The binder covered a patch of a bacterial CinA family protein made up of one face of a helix near the N-terminus and a neighbouring loop that runs into a short helical turn. A 93-residue minibinder, it met this surface with three strands and their connecting loops.

Target sequence: MKSLAPLAEQVAGRLIARQETIAIAESSTGGLIAAALLAVPGASAYFLGGAVVYTKTSRAALLGIGDAEMKGLRPSTEAYALLGARTIRDKMNATWGLGETGATGPTGNRYGDAAGHTCIAVVGPIERAITLETGSPDRAGNMEAFAKRALELLVEALT

Starting binder: GKDTIVARVIPDEDGTVTLPLYVFPADGSDVIPAFEQFEPDDDFDDVVKKINKKLKAKGIKVRVVPIKVKDKDGNIVNNVQVIDLNDGSVIKQ

A model of the two together, with the target as the first chain:
Amino acid sequence: MKSLAPLAEQVAGRLIARQETIAIAESSTGGLIAAALLAVPGASAYFLGGAVVYTKTSRAALLGIGDAEMKGLRPSTEAYALLGARTIRDKMNATWGLGETGATGPTGNRYGDAAGHTCIAVVGPIERAITLETGSPDRAGNMEAFAKRALELLVEALT
Amino acid sequence: GKDTIVARVIPDEDGTVTLPLYVFPADGSDVIPAFEQFEPDDDFDDVVKKINKKLKAKGIKVRVVPIKVKDKDGNIVNNVQVIDLNDGSVIKQ
Repeated sequence: MKSLAPLAEQVAGRLIARQETIAIAESSTGGLIAAALLAVPGASAYFLGGAVVYTKTSRAALLGIGDAEMKGLRPSTEAYALLGARTIRDKMNATWGLGETGATGPTGNRYGDAAGHTCIAVVGPIERAITLETGSPDRAGNMEAFAKRALELLVEALT
Repeated sequence: GKDTIVARVIPDEDGTVTLPLYVFPADGSDVIPAFEQFEPDDDFDDVVKKINKKLKAKGIKVRVVPIKVKDKDGNIVNNVQVIDLNDGSVIKQ
């Protein structure tokens, strides 16, 4: 988590300067993105909340995303990352939402994505989605790499 | 261009208060942070002295000055003004 601090400070400073807020919906990163943003002193100015949406149960219970909302979608895609980002933003009435969905490993997921695959989306004044492939089966290492890329995407969106 | 400098006084959920100051360099390099965390009943003049010491140590040519303002509920609260030490101007927040 300390390796994420410089990026989290960049995100925090930009959100504070813009007087904007953020809400986070994570899946395979396990809460690392939210934790990094919360760890910066003064996080109450921008951080409205976060959810770890890892299973069908949590997707339904925390985000209200059931089978109807998933029609034509699947996890671990940019489209699903965008849905998660929009949903958490709207639920928290935040300026920005971030969504993350991927496969940390050691195996790929049932949809055919390799270990080290994630999709990350930000929604707010602008919308962006990206896909990262680390090429690594290292589950814990991928969690950190995915969180780092998410914070980088936030810096890009806020610059 | 000039650097952009933002300072805030932020009450946190746990009852502490944070005074961040961020420098956004004109050349587009990384944001430079400085922070003081304090309790609401701490001497705010001392808090401001501490952040000014950090800013000087970082080579940041501003002075933070304590002021009193009304918040959205009408209460008188501590805030800050930032003076550009290069020209003496107040940096708009």

Every structure and effect described here was predicted, and nothing was measured. Each mutant was made from the best design so far, the incumbent, and compared with it. Target residues are always identified as such, and all others belong to the binder.

## Mutant 1: R8P

R8P put proline into the first strand, where the arginine had rested against target I16. The mutant underperformed the starting design in silico. No reliable bound pose emerged, possibly because proline, with its constrained backbone and missing amide hydrogen, disturbed the strand.

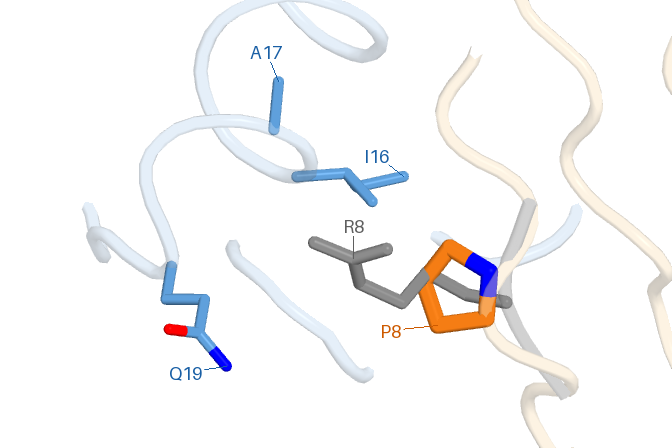
R8P near target I16, A17 and Q19, with the old side chain in gray, the new one in orange and target residues in blue. In every panel, a dashed line is a polar contact in that particular model; some don't hold up in repeat predictions, and the text doesn't count them.

## Mutant 2: D30A

D30A trimmed a loop aspartate that lay against target Q10. Computed performance stayed about level. Alanine hardly reached that glutamine, while P33 picked up a contact with target E9, so the aspartate's contribution seemed small or easily replaced.

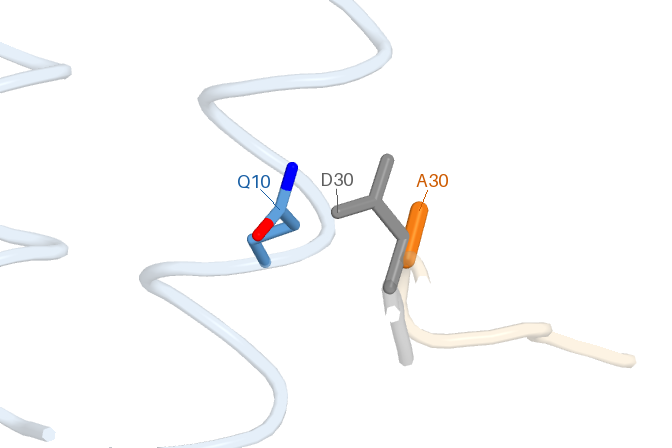
D30A beside target Q10.

## Mutant 3: T18L

In the second strand, T18 touched target P41 and G42 and hydrogen-bonded to the glycine's backbone. With T18L, the design underperformed in silico and could not be placed confidently on the target. Leucine is bulkier and has no hydroxyl, probably a poor match for a site so close to exposed backbone.

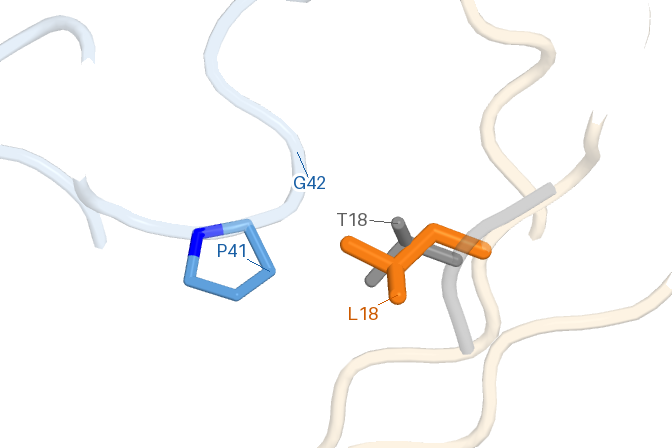
T18L with target P41 and G42.

## Mutant 4: F24T

F24T removed a second-strand aromatic ring that lay across target G13, R14 and A17. In silico, this mutant underperformed the incumbent, and its pose was uncertain. Glycine and alanine leave a shallow hollow on a helix, which threonine was probably too small to fill.

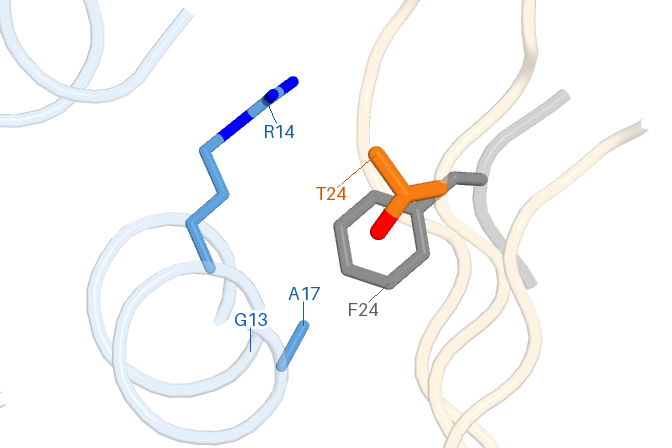
F24T opposite target G13, R14 and A17.

## Mutant 5: V31I

V31I enlarged a loop residue that touched target Q10 and hydrogen-bonded to it through its own backbone. The result was a near tie in silico. Isoleucine kept the same contacts, suggesting that its extra methyl group had little to do.

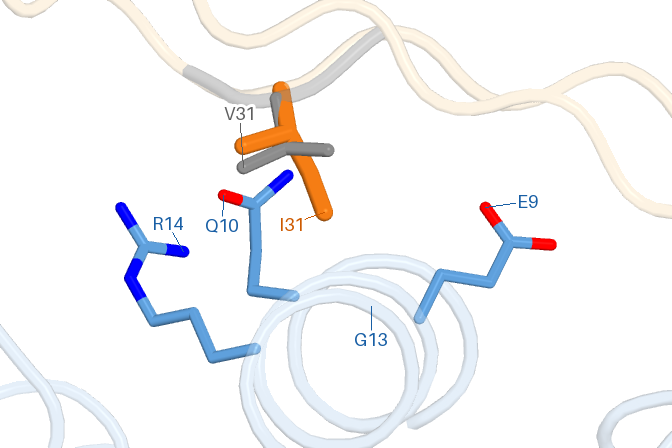
V31I near target E9, Q10, G13 and R14.

## Mutant 6: D12E

D12E lengthened an acidic side chain in the first strand that hydrogen-bonded to target S44. The mutant outperformed the starting design in silico by a wide margin and became the incumbent. Glutamate kept that bond, settled against target G42 and added hydrogen bonds to the backbone of target G42 and S44. The extra methylene probably brought the carboxylate within reach of amide groups at the start of the helical turn, a natural site for a negative charge. P33 also met target E9, but that contact had appeared with D30A without any net benefit.

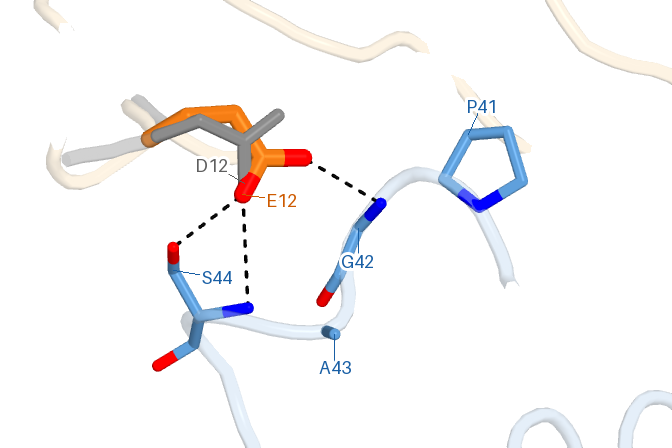
D12E beside target P41, G42, A43 and S44.

## Mutant 7: E12M+V31H

E12M+V31H replaced both the glutamate bonded to target G42 and S44 and the valine touching target Q10. The pair underperformed severely in silico, with no dependable pose. Methionine's inability to reproduce the carboxylate's hydrogen bonds was a plausible cause, although neither mutation was tested alone.

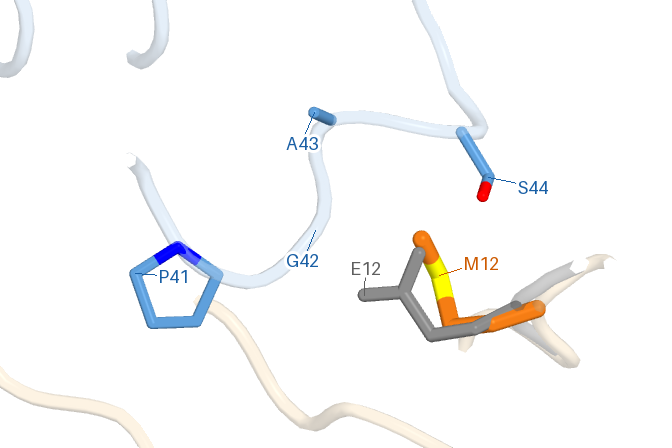
E12M near target P41, G42, A43 and S44, with the mutant laid onto the earlier design's pose.

## Mutant 8: P20V

P20V changed a second-strand proline that had no consistent contact with the target. This mutant outperformed the incumbent in silico, so P20V was carried forward with D12E. Valine reached target I16, forming a hydrophobic contact. It also suits a strand much better than proline does, so a steadier sheet may have contributed.

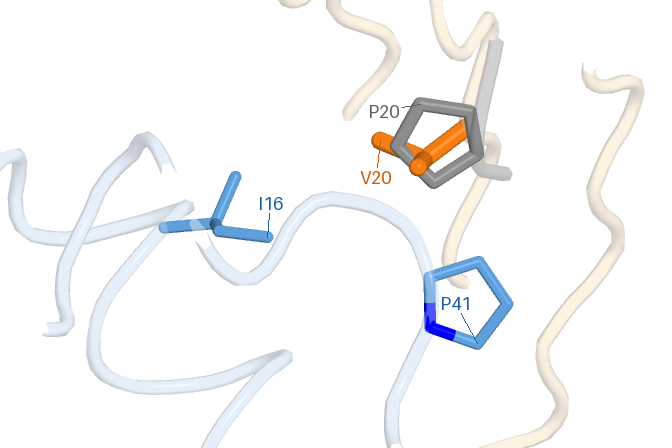
P20V with target I16 and P41.

## Mutant 9: E13F

E13F placed an aromatic ring on a loop residue whose backbone hydrogen-bonded to target S44. It made little difference in silico, and the incumbent stayed. The bond persisted and phenylalanine leaned on the same serine, apparently too small an addition to matter by itself.

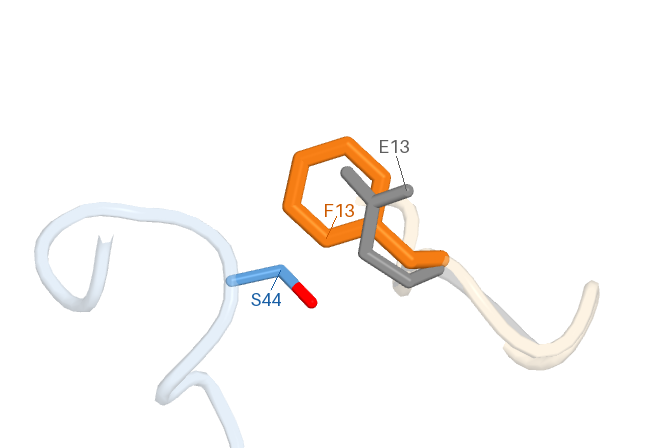
E13F beside target S44.

## Mutant 10: E12Q

E12Q substituted a neutral amide for the carboxylate bonded to target G42 and S44. In silico, the mutant underperformed by a large margin. Glutamine still touched target G42, but the hydrogen bonds vanished, as did a contact between I10 and target S44. Since glutamine is about as long as glutamate, the site appeared to need the charged group as well as the reach.

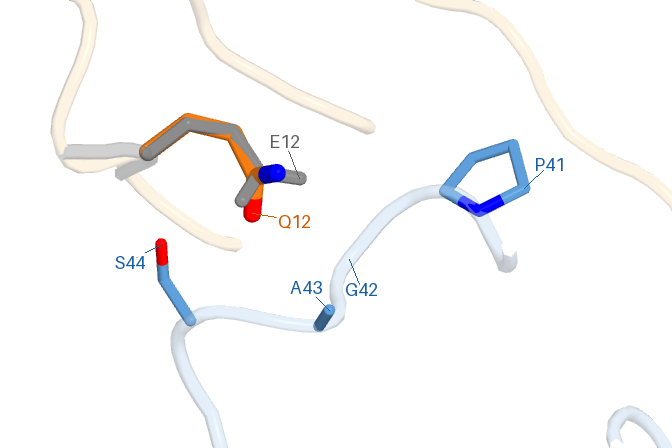
E12Q next to target P41, G42, A43 and S44.

## Mutant 11: Q81R

Q81R added a positive charge in the fifth strand, at a position with no lasting target contact. The mutant ran roughly even with the incumbent in silico. Arginine also stayed clear of the target, which probably explained the indifference, although I10 lost touch with target S44.

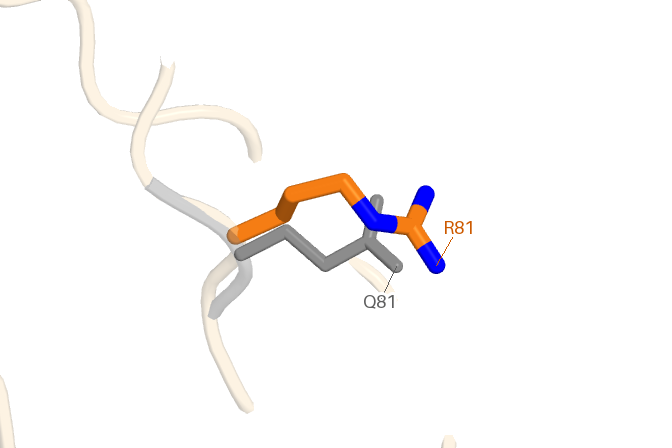
Q81R, with no target residue close enough to be drawn.

## Mutant 12: F24E

F24E exchanged the ring covering target G13, R14 and A17 for an acid. The design underperformed heavily in silico. Glutamate only grazed those residues and F35 lost target V40, while new contacts from Y22 to target I16 and from V31 to target R14 did not compensate. As with F24T, the likely problem was lost nonpolar coverage, which an opposite charge near the target's arginine could not replace.

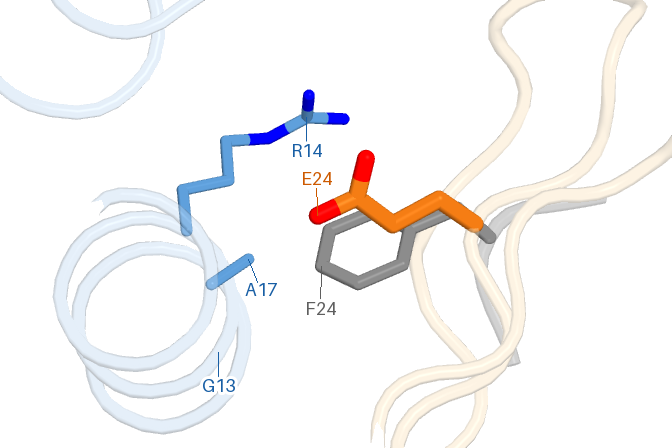
F24E facing target G13, R14 and A17.

## Mutant 13: Y22L

Y22L replaced a second-strand tyrosine that sat on target G13. Performance in silico was essentially unchanged, and the tyrosine stayed. Leucine touched target G13 and I16, and V31 regained its backbone bond to target Q10, but F24 slipped off target G13. These shifts may have cancelled out.

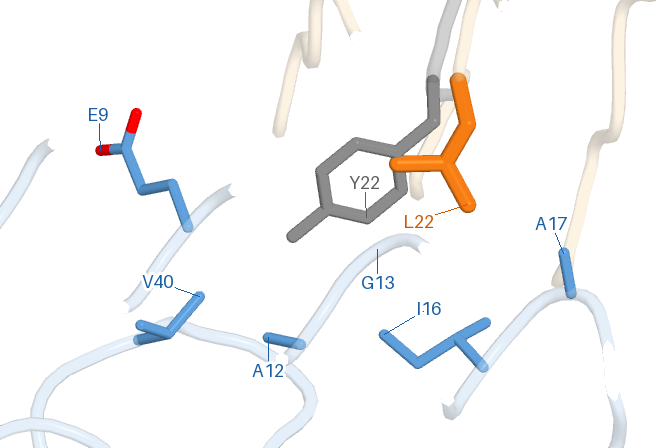
Y22L among target E9, A12, G13, I16, A17 and V40.

## Mutant 14: E12D+D46E

E12D+D46E shortened the glutamate bonded to target G42 and S44 and lengthened a helix aspartate that made no regular target contact. Together they underperformed the incumbent in silico. D12 kept a hydrogen bond to target S44 but lost those to the backbone, and E46 remained out of contact. Given the earlier result for D12E alone, the shorter reach at position 12 was the likelier cause.

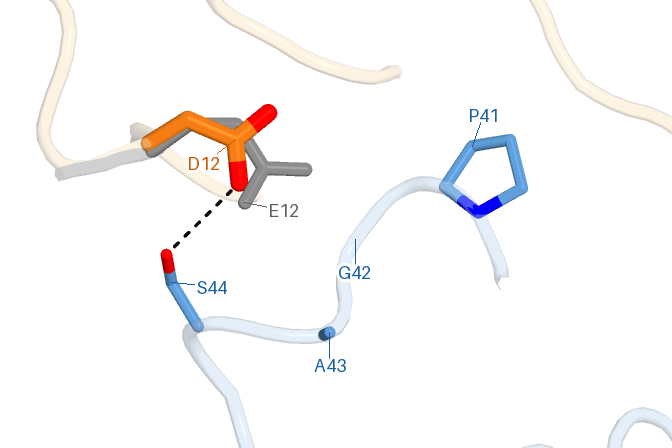
E12D alongside target P41, G42, A43 and S44.

## Mutant 15: E13F+T18S

E13F+T18S altered the loop residue whose backbone bonded to target S44 and the threonine touching target P41 and G42. In the incumbent, that threonine no longer showed its original hydrogen bond. The double mutant outperformed the incumbent in silico and replaced it. F13 kept its backbone bond and rested on target S44, while S18 touched target P41 and bonded to the backbone of target G42. Because E13F alone had been neutral, the gain probably came from T18S or from the combination. Without threonine's methyl group, the hydroxyl may have approached the backbone more easily.

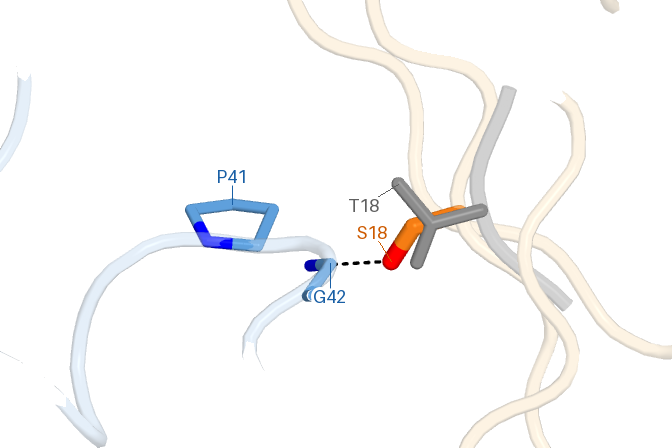
T18S beside target P41 and G42.

## What the predictions favored

The best design carried D12E+E13F+T18S+P20V. It far outperformed the starting binder in silico, and its interface was predicted with confidence.

Final binder: GKDTIVARVIPEFDGTVSLVLYVFPADGSDVIPAFEQFEPDDDFDDVVKKINKKLKAKGIKVRVVPIKVKDKDGNIVNNVQVIDLNDGSVIKQ

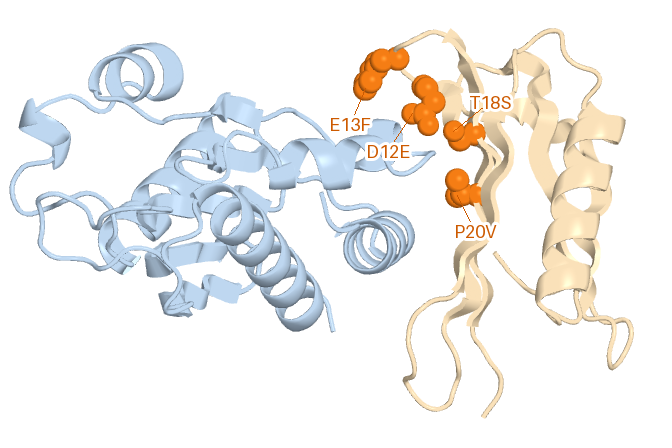
The whole final complex, with the target in pale blue, the binder in pale orange and the side chains changed by D12E+E13F+T18S+P20V as orange spheres.

At the target's loop and helical turn, the predictions favored precisely placed polar groups. Glutamate at binder position 12 had both the length and the charge to engage the backbone of target G42 and S44. A small hydroxyl side chain suited position 18, with serine doing best in company with F13.

Along the target's helix, they favored nonpolar cover, above all phenylalanine at position 24 over target G13, R14 and A17. Valine was preferred to proline at position 20, perhaps for the strand's sake, since its contact with target I16 did not persist in the final model. Positions 22, 30, 31 and 81 tolerated the single mutations tried without gaining from them.

The changes to avoid, according to these predictions, were proline at position 8, a bulky leucine at 18, a small or acidic residue at 24, and a shorter or uncharged side chain at 12.